# Reading a minibinder interface on cobalt-precorrin-5A hydrolase, one substitution at a time

The target is cobalt-precorrin-5A hydrolase from the bacterium Tissierella carlieri, or possibly one domain of it. Enzymes of this family act in the anaerobic route to vitamin B12.

MEDAETIMTMMVNGKRIGFYSEMEAVIDYKNIVIFKSLEDVRDIQGIIAVTSRDIVSIDIPRAVLRPKNINIGIGCRRYAEGYKVIEAIKAELKENNLSEKSIKAIGTIEAKKDEAGIIKAAHYFNCPLKIFTAEEIREVEDRFEKSDFVKAAVGVYSVSEPCAYLLGGNMRTYKIKHDGITISIAVEVYDG Target sequence: 

The binder is a minibinder of 63 residues, built from four short helices. It sits against a mostly greasy patch of the target. One side of that patch is the helix near the target's start, with Ala4, Ile7, Met8, Met11 and Val12 among its residues. Beside it lie strand residues such as Phe19, Ile32 and Ile48, the loop from Met23 to Tyr29, and a second loop around Arg66 to Asn69. Acidic residues, Glu2 and Glu5, add negative charge near the helix.

MTKKEKKLLKILENFSDPAKKVLLLGPIFGTSSKTFKKLIKYFPKEFLKDDKALNEYIEFIDE Starting binder sequence: 

The predicted pose of the binder on its target:
């Protein structure tokens, strides 16, 4: 039995259901209680959460809806192993309290378009891989720290940060290194 | 189990588990609202591709 079915059954039976969302809501259904914080949930029989956050377990019936709104920019050394790319992404998301189920897209530079490790990561997370040209990256690279090492290797001063930025959203992390893998995260927010 | 609950569970059999979660947004915002339509674009489109089953769900919620 799914938590969604339990919550839906409760709703049609007039049970008191909490609703948490990072966006503003106008509620059209009776017995829905809006909460601004998952830590303040009380006096409800079930909860609906719409969030890309990695939430702590709640001891009542729940439905957690994961919008696809996390964009990840990746740079890596040649022949980076796919499992290491996947683990680096998971580690950065967990460190930032973000759910991997909310990954919208992965981006990298055209010089890395055929990197098996990055391709495997996109398949693992079931998200598209977006390839940016050096020209696209150059248009935004001045916003970020420049690396002469990266320039020598791929012809632009930065990869992961421009790619996350070009995918869209608000930057949550800037260039983080994981054993030869560089990751940056941007998150789109619903502004309504 | 009530008659209403049985009907709901039968309708929900036509949807995957991820799709059932998206359906929760219908009663909350109203299935015709701008908020509902904007929010569902952050979920895979294939979740709601069964037009017949989706119409049955909408009719049930609107009862």
């Amino acid at each position: 039995m799914e938590d969604a079915e339990t919550i839906m059954t409760m709703m049609v039976n007039g049970k008191r259901i909490g609703f948490y969302s990072e966006m503003e809501a106008v509620i059209d259904y009776k017995n829905i209680v809006i909460f601004k914080s998952l830590e303040d949930v009380r006096d409800i029989q079930g909860i609906i959460a719409v969030t890309s956050r990695d939430i702590v377990s709640i001891d009542i019936p729940r439905a957690v809806l994961r919008p696809k709104n996390i964009n990840i920019g990746i740079g890596c050394r040649r022949y980076a192993e796919g499992y290491k790319v996947i683990e680096a992404i998971k580690a950065e998301l967990k460190e930032n309290n973000l759910s991997e189920k909310s990954i919208k897209a992965i981006g990298t530079i055209e010089a890395k378009k055929d990197e098996a490790g990055i391709i495997k990561a996109a398949h693992y997370f079931n998200c598209p891989l977006k390839i940016f040209t050096a020209e696209e990256i150059r248009e935004v690279e001045d916003r970020f720290e420049k690396s002469d090492f990266v320039k020598a290797a791929v012809g632009v001063y930065s990869v992961s940060e421009p790619c996350a930025y070009l995918l869209g959203g608000n930057m949550r992390t800037y260039k983080i290194k994981h054993d030869g893998i560089t990751i940056s995260i941007a998150v789109e927010v619903y502004d309504g | 189990m009530t008659k209403k609950e049985k009907k709901l569970l039968k309708i929900l059999e036509n949807f995957s588990d991820p799709a059932k979660k998206v359906l929760l947004l219908g009663p909350i915002f109203g299935t015709s609202s701008k908020t509902f339509k904007k929010l569902i674009k952050y979920f895979p489109k294939e979740f709601l591709k069964d037009d017949k089953a989706l119409n049955e769900y909408i009719e049930f919620i609107d009862e």

Everything below, structures and outcomes alike, is computed by a structure prediction model; no experiment has tested any of it. Each variant is compared with the best design so far, and its substitutions are kept only if it takes over that role.

## The lysine edge of helix 2 and the loop after helix 3

What happens with arginine in place of Lys20 and tyrosine in place of Lys21? Both lysines are on the binder's helix 2. Lys20 forms a salt bridge with the target's Glu5, while Lys21 lies against the target's Leu65 and its side chain hydrogen-bonds to the backbone of Val64.

Prediction: the variant has lower predicted affinity, and the best design so far stays as it was. The model finds no placement it trusts, so new contacts can't be read. Arginine keeps the positive charge and tyrosine does not, which may point to position 21, but the pair was changed together and neither can be blamed.

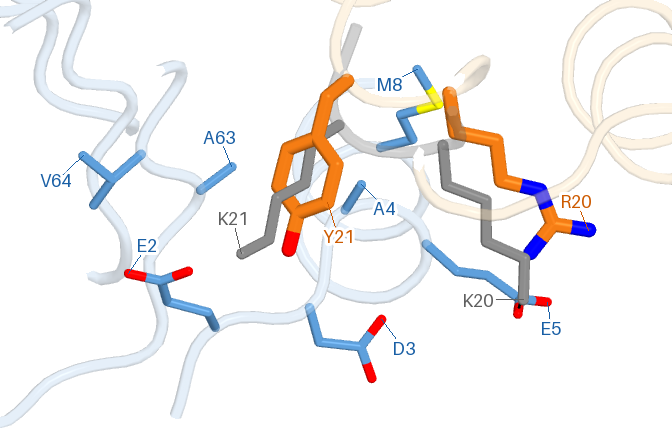
Arginine in place of Lys20 and tyrosine in place of Lys21 (orange, old side chains gray), near the target's Glu2, Glu5, Met8 and Val64 (blue). Only one of the repeated predictions is pictured each time, with dashes for its possible hydrogen bonds; only those that persist from model to model count as bonds in the text.

What does tyrosine in place of Phe43 do? This binder residue is in the loop after helix 3, where its ring rests on the target's Leu65, Arg66 and Pro67.

Prediction: the variant is expected to bind about as well as before, and it is not carried forward. Tyr43 holds no steady contact with the target, and the neighboring Tyr42 loses its backbone hydrogen bond with Lys68 and its contact with Asn69. Those losses would suggest a weaker complex, so the contacts don't explain the unchanged result.

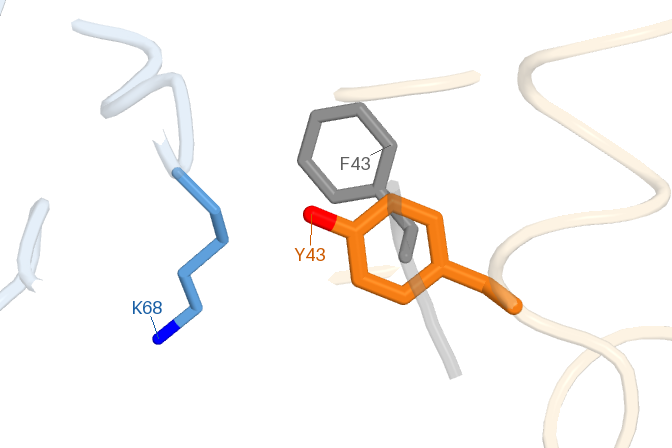
Tyrosine in place of Phe43, with the old binder laid onto the new pose, near the target's Lys68.

How does glutamate in place of Lys20 compare? The lysine is again the one paired with the target's Glu5.

Prediction: the substitution is disfavored by the calculation, and Lys20 stays. The variant gets no reliable pose. A likely reason is charge: glutamate would put a negative group where the lysine met a negative residue of the target.

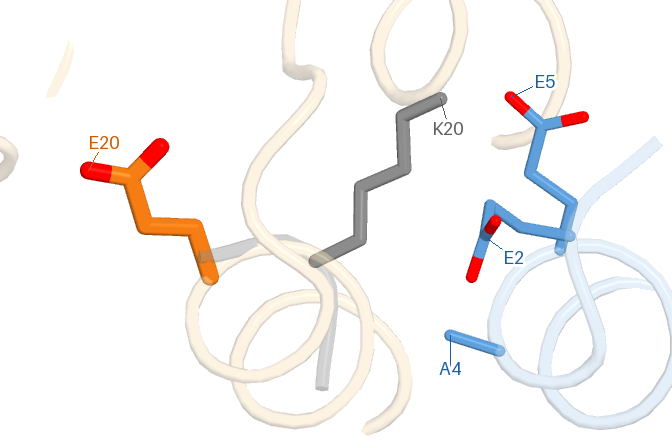
Glutamate in place of Lys20, laid onto the earlier design's pose, near the target's Glu2, Ala4 and Glu5.

What about glutamate in place of Pro18? This residue is near the start of the binder's helix 2 and has no steady contact with the target.

Prediction: the variant is more likely to bind, by the model, and becomes the best design so far. Glu18 doesn't touch the target steadily either, so the contacts offer no explanation for the gain.

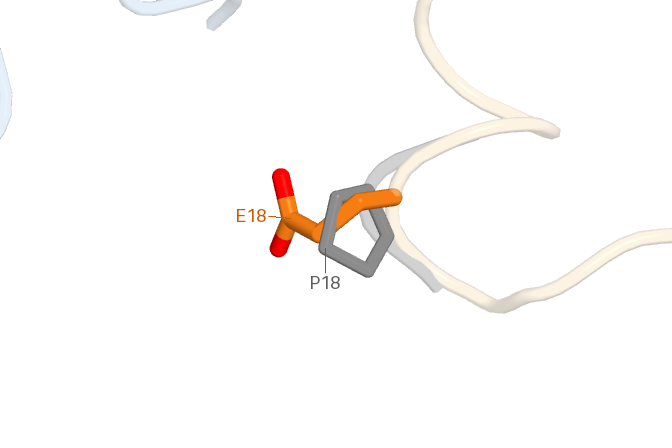
Glutamate in place of Pro18, with no target residue close enough to be drawn.

Now alanine in place of Lys21: how much does that side chain matter? In the current design it lies on the target's Leu65 and forms a salt bridge with Glu2.

Prediction: predicted affinity is much lower, and Lys21 is kept. The model no longer places the binder with confidence. Alanine is short and uncharged, so it probably can't replace either the reach to Leu65 or the charge near Glu2.

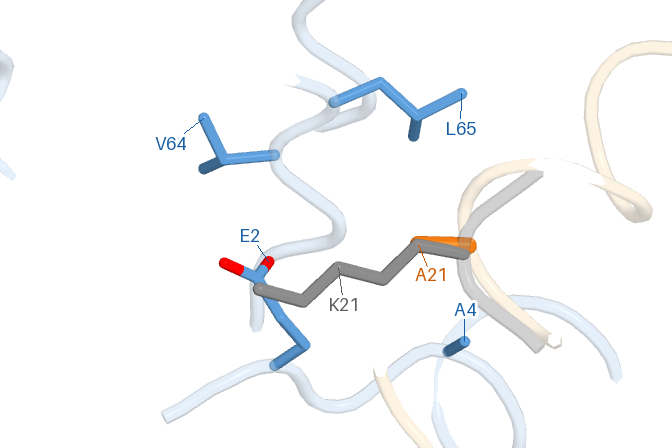
Alanine in place of Lys21, near the target's Glu2, Ala4, Val64 and Leu65.

## Helix 1 and both ends of helix 2

What do isoleucine in place of Glu5 and methionine in place of Phe29 do together? The binder's Glu5, on helix 1, touches the target's Thr9 and hydrogen-bonds to Asn13. Phe29, at the end of helix 2, packs against the target's Phe19, Ala25, Val26 and Ile27.

Prediction: the pair is predicted to stabilize the complex, and both substitutions are carried forward. Ile5 now meets Val12, and Met29 keeps only Ala25. Elsewhere, the binder's Thr35 gains a contact with Glu24 and a side-chain hydrogen bond to the backbone of Val26, and Ile28 reaches Tyr29. Leu8 loses Val12 and Lys38 loses Tyr190. Greasy Ile5 suits greasy Val12, but the variant can't show which substitution helps.

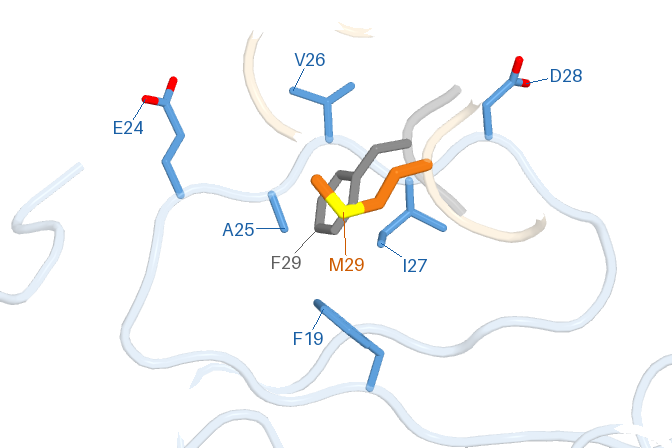
Methionine in place of Phe29, near the target's Phe19, Glu24, Ala25, Val26, Ile27 and Asp28.

Does alanine in place of Lys21 fare differently in this new background? Lys21 still pairs with the target's Glu2 and lies on Leu65.

Prediction: it is expected to bind far more weakly, and the lysine stays. Again the pose can't be trusted. The likely reason is unchanged: alanine has neither the length nor the charge.

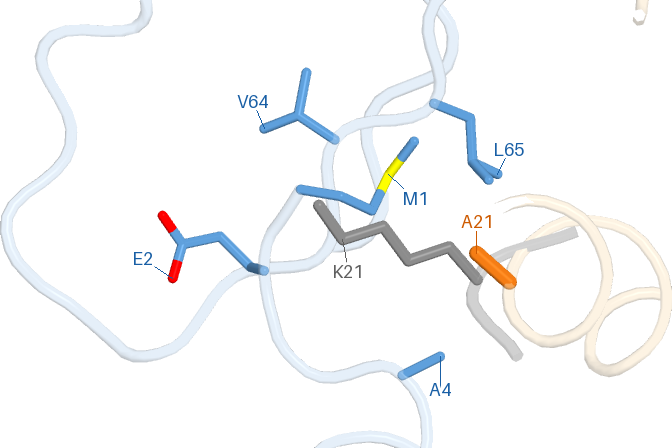
Alanine in place of Lys21 in the updated design, near the target's Met1, Glu2, Ala4, Val64 and Leu65.

What about methionine in place of Ile28? This residue near the end of helix 2 is surrounded by the target's Met11, Phe19, Ile27, Tyr29 and Ile32, and its backbone hydrogen-bonds with the backbone of Asp28.

Prediction: the substitution is strongly disfavored by the calculation and is dropped. No dependable contacts come out of the model. Methionine is also greasy, so polarity is not the problem; its longer side chain may simply fit this spot poorly.

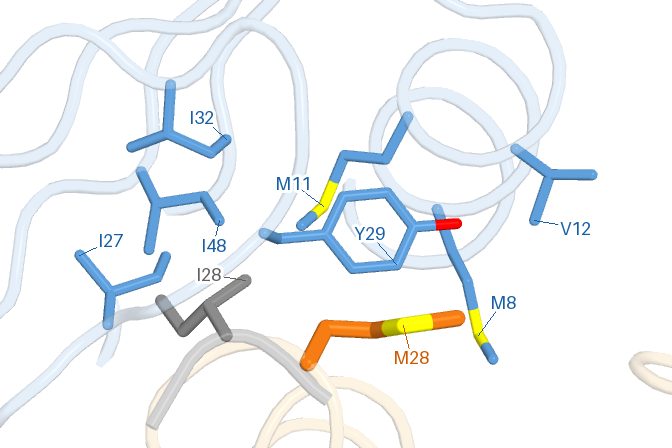
Methionine in place of Ile28, near the target's Met8, Met11, Val12, Ile27, Tyr29, Ile32 and Ile48.

Can a neighbor change the picture, with alanine in place of Lys21 and isoleucine in place of Val22? Lys21 has its contacts with the target's Glu2 and Leu65, while Val22 only grazes Leu65.

Prediction: the variant is much less likely to bind, by the model, and neither substitution is kept. The modelled pose is too uncertain to interpret. Alanine at position 21 gives the same large drop alone, so this result says little about Ile22.

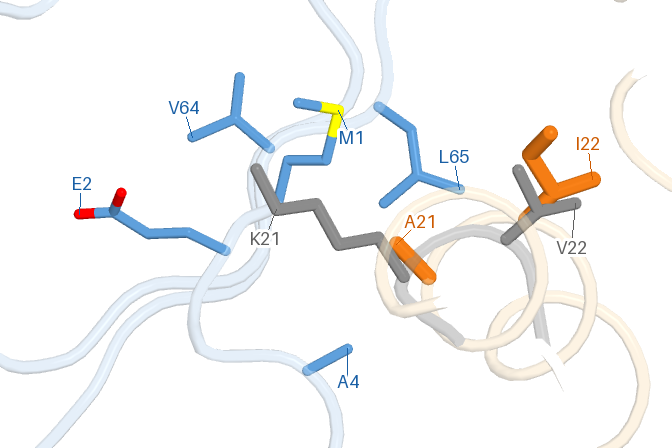
Alanine in place of Lys21 and isoleucine in place of Val22, near the target's Met1, Glu2, Ala4, Val64 and Leu65.

And alanine in place of Lys21 together with glutamate in place of Ile5? Ile5 packs against the target's Val12; Lys21 is placed as before.

Prediction: this pair is predicted to destabilize the complex badly, and the best design so far is unchanged. The model can't settle on an arrangement. The loss of Lys21 is enough to account for the drop, which leaves the effect of Glu5 open.

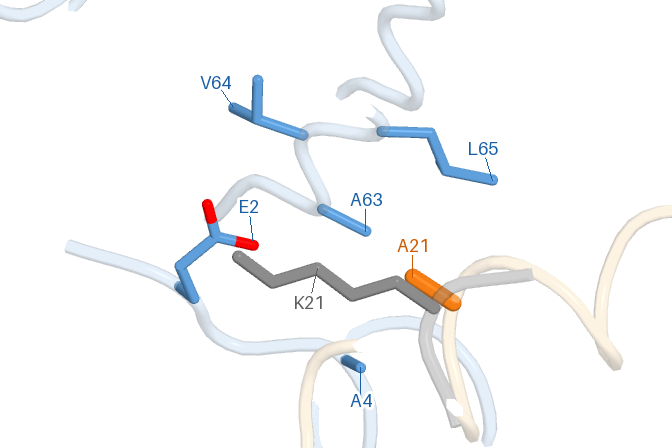
Alanine in place of Lys21, from the variant that also changes Ile5, near the target's Glu2, Ala4, Ala63, Val64 and Leu65.

## The middle of helix 2 and the face of helix 3

What does glutamine in place of Leu24 do? Leu24 is in the middle of the binder's helix 2, against the target's Ala4, Ile7, Met8 and Ile48.

Prediction: predicted affinity falls sharply, and Leu24 remains. The model offers no firm placement. All four of leucine's partners are greasy, so glutamine's polar end is probably costly to bury among them.

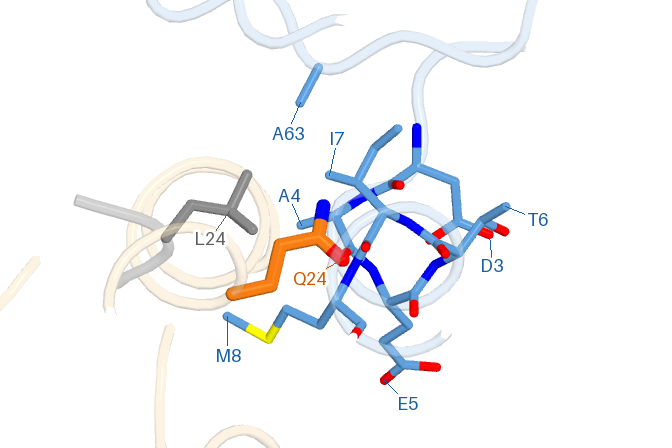
Glutamine in place of Leu24, laid onto the earlier design's pose, near the target's Ala4, Glu5, Ile7, Met8 and Ala63.

How about valine in place of Ile28 with leucine in place of Thr35? Ile28 has the greasy surroundings already described. Thr35, on helix 3, touches the target's Glu24, and its side chain hydrogen-bonds to the backbone of Val26.

Prediction: the pair is expected to bind far more weakly and is not carried forward. The new contacts can't be read with any confidence. Leucine can't make threonine's side-chain hydrogen bond, which may contribute, but the variant doesn't separate the two substitutions.

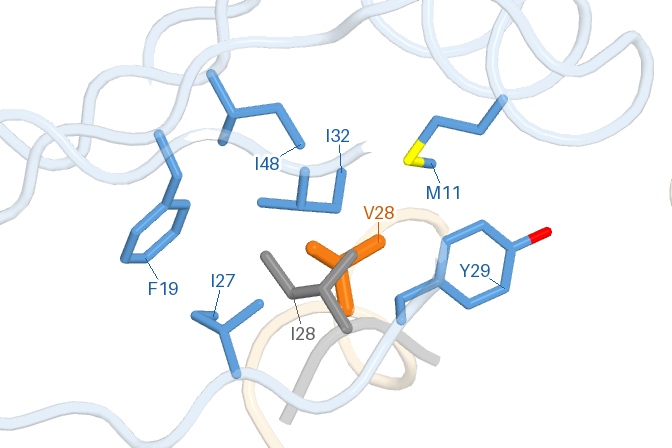
Valine in place of Ile28, from the variant that also changes Thr35, near the target's Met11, Phe19, Ile27, Tyr29, Ile32 and Ile48.

What of lysine in place of Leu39? This leucine, on helix 3, packs against the target's Met23.

Prediction: the substitution is heavily disfavored by the calculation, and Leu39 stays. The variant has no trustworthy pose. A charged side chain is likely a poor partner for greasy Met23.

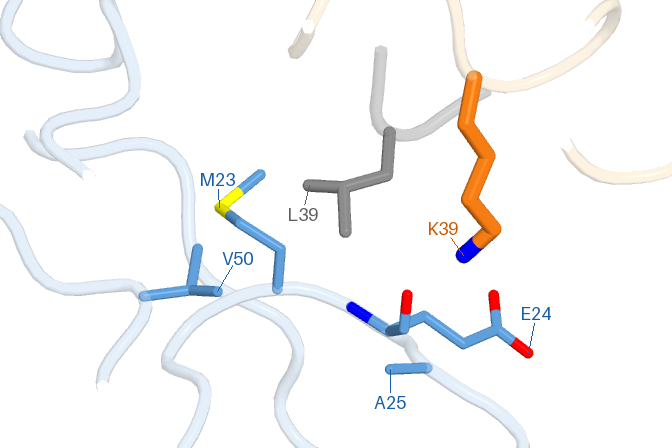
Lysine in place of Leu39, laid onto the earlier design's pose, near the target's Met23, Glu24, Ala25 and Val50.

And glycine in place of the same Leu39, which removes the side chain instead of charging it?

Prediction: the complex is again predicted to be much less stable, and the leucine is kept. Here too the model is unsure where the binder sits. Glycine has no side chain to cover Met23, which is the simplest likely reason.

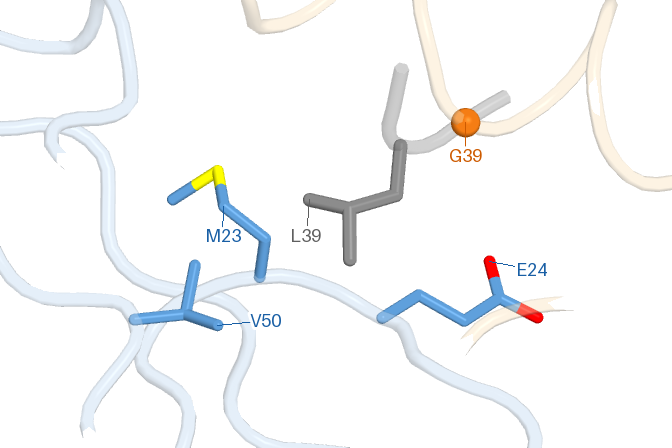
Glycine in place of Leu39, near the target's Met23, Glu24 and Val50.

## The far end of helix 2, and helix 1 again

What does phenylalanine in place of Pro27 do? Pro27 is toward the end of the binder's helix 2, touching the target's Tyr29.

Prediction: the variant is predicted to bind more tightly and becomes the best design so far. Phe27 keeps Tyr29 and adds Met11 and Val12. On helix 1, Ile5 gains Asn13, and Leu8 and Leu9 each gain Thr9. Lys21 loses its salt bridge with Glu2. The larger, aromatic side chain probably helps by covering more of the greasy surface.

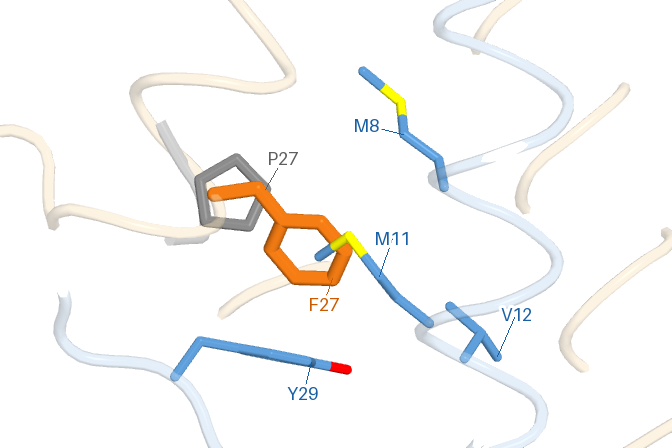
Phenylalanine in place of Pro27, near the target's Met8, Met11, Val12 and Tyr29.

What happens with isoleucine in place of Val22 and valine in place of Ile28? Val22 has no steady contact now. Ile28 packs against the target's Met11, Phe19, Ile27 and Ile48, with its backbone hydrogen bond to Asp28.

Prediction: predicted affinity is higher, and both substitutions are carried forward. Val28 keeps Phe19, Ile27, Ile48 and the backbone hydrogen bond, gains Ile32 and gives up Met11. Ile22 still touches nothing steadily. Elsewhere, Tyr57 gains Met8 and Leu24 loses Met11. Valine is smaller but just as greasy, so it plausibly still suits the site; the contacts don't show why the pair does better, or which member matters.

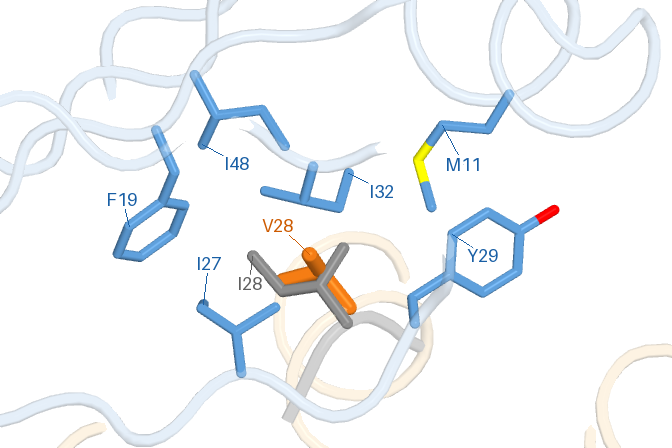
Valine in place of Ile28, from the variant that also changes Val22, near the target's Met11, Phe19, Ile27, Tyr29, Ile32 and Ile48.

What about glutamate in place of Ile5, by itself? Ile5 touches the target's Thr9, Val12 and Asn13.

Prediction: the model sees essentially no difference, and Ile5 stays in the best design so far. Glu5 keeps Thr9 and hydrogen-bonds to Asn13, but loses Val12. Leu8 gains Val12, Thr35 gains Ala25, and Val28 loses Ile48. The site offers both greasy and polar partners, so one kind of contact may make up for the other.

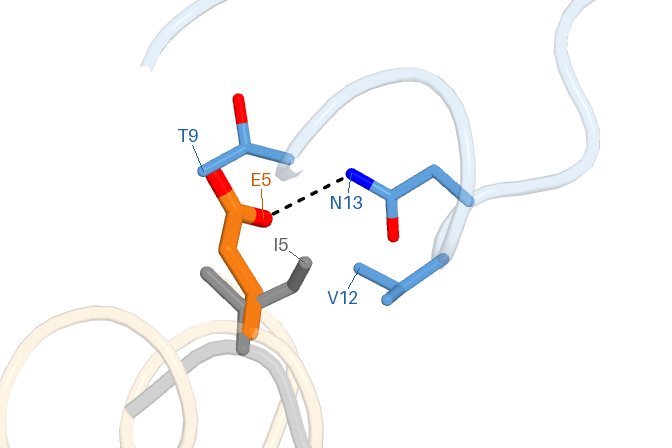
Glutamate in place of Ile5, near the target's Thr9, Val12 and Asn13.

The best design overall therefore carries Ile5, Glu18, Ile22, Phe27, Val28 and Met29. It is predicted to bind much more tightly than the starting design, and the model is confident in its pose.

MTKKIKKLLKILENFSDEAKKILLLGFVMGTSSKTFKKLIKYFPKEFLKDDKALNEYIEFIDE Final binder sequence:

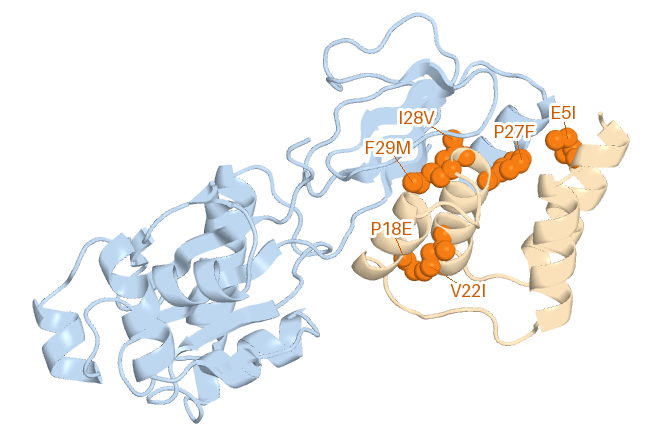
The whole final complex, with the target pale blue, the binder pale orange and the side chains that differ from the start shown as orange spheres.

## What this target wants from a binder

The predictions favor a greasy helix 2 with a positive edge. At position 21 they favor lysine: alanine is strongly disfavored in every background tried. The salt bridge with the target's Glu2 comes and goes, while contact with Leu65 persists in the final design, so reach may matter as much as charge. At position 20, lysine suits the target's Glu5 and glutamate should be avoided; arginine remains unresolved, since it was tried only alongside Tyr21.

Position 24 calls for a greasy side chain such as leucine against Ala4, Ile7, Met8 and Ile48, and polar glutamine is disfavored. Position 27 favors a large aromatic one, phenylalanine, over Met11, Val12 and Tyr29. At position 28, isoleucine and valine both appear in favored designs, while methionine is disfavored. Valine did well only alongside Ile22 and poorly alongside Leu35, so its own effect is uncertain.

On helix 3, position 39 needs leucine's greasy bulk against Met23; neither a charge nor an empty space is favored. Thr35 makes a useful-looking hydrogen bond to the backbone of Val26, though its replacement was never tested alone.

Other positions are more forgiving or less clear. Position 5 accepts isoleucine or glutamate about equally in the latest design, and position 43 accepts phenylalanine or tyrosine in the starting one. Met29 arrived with Ile5, so its share of that gain is unknown. Glu18 is favored without touching the target, a reminder that contacts don't account for everything. Tyr42, Leu25 and Phe60 also touch the target in the final design, but none was varied, so their importance is still an open question.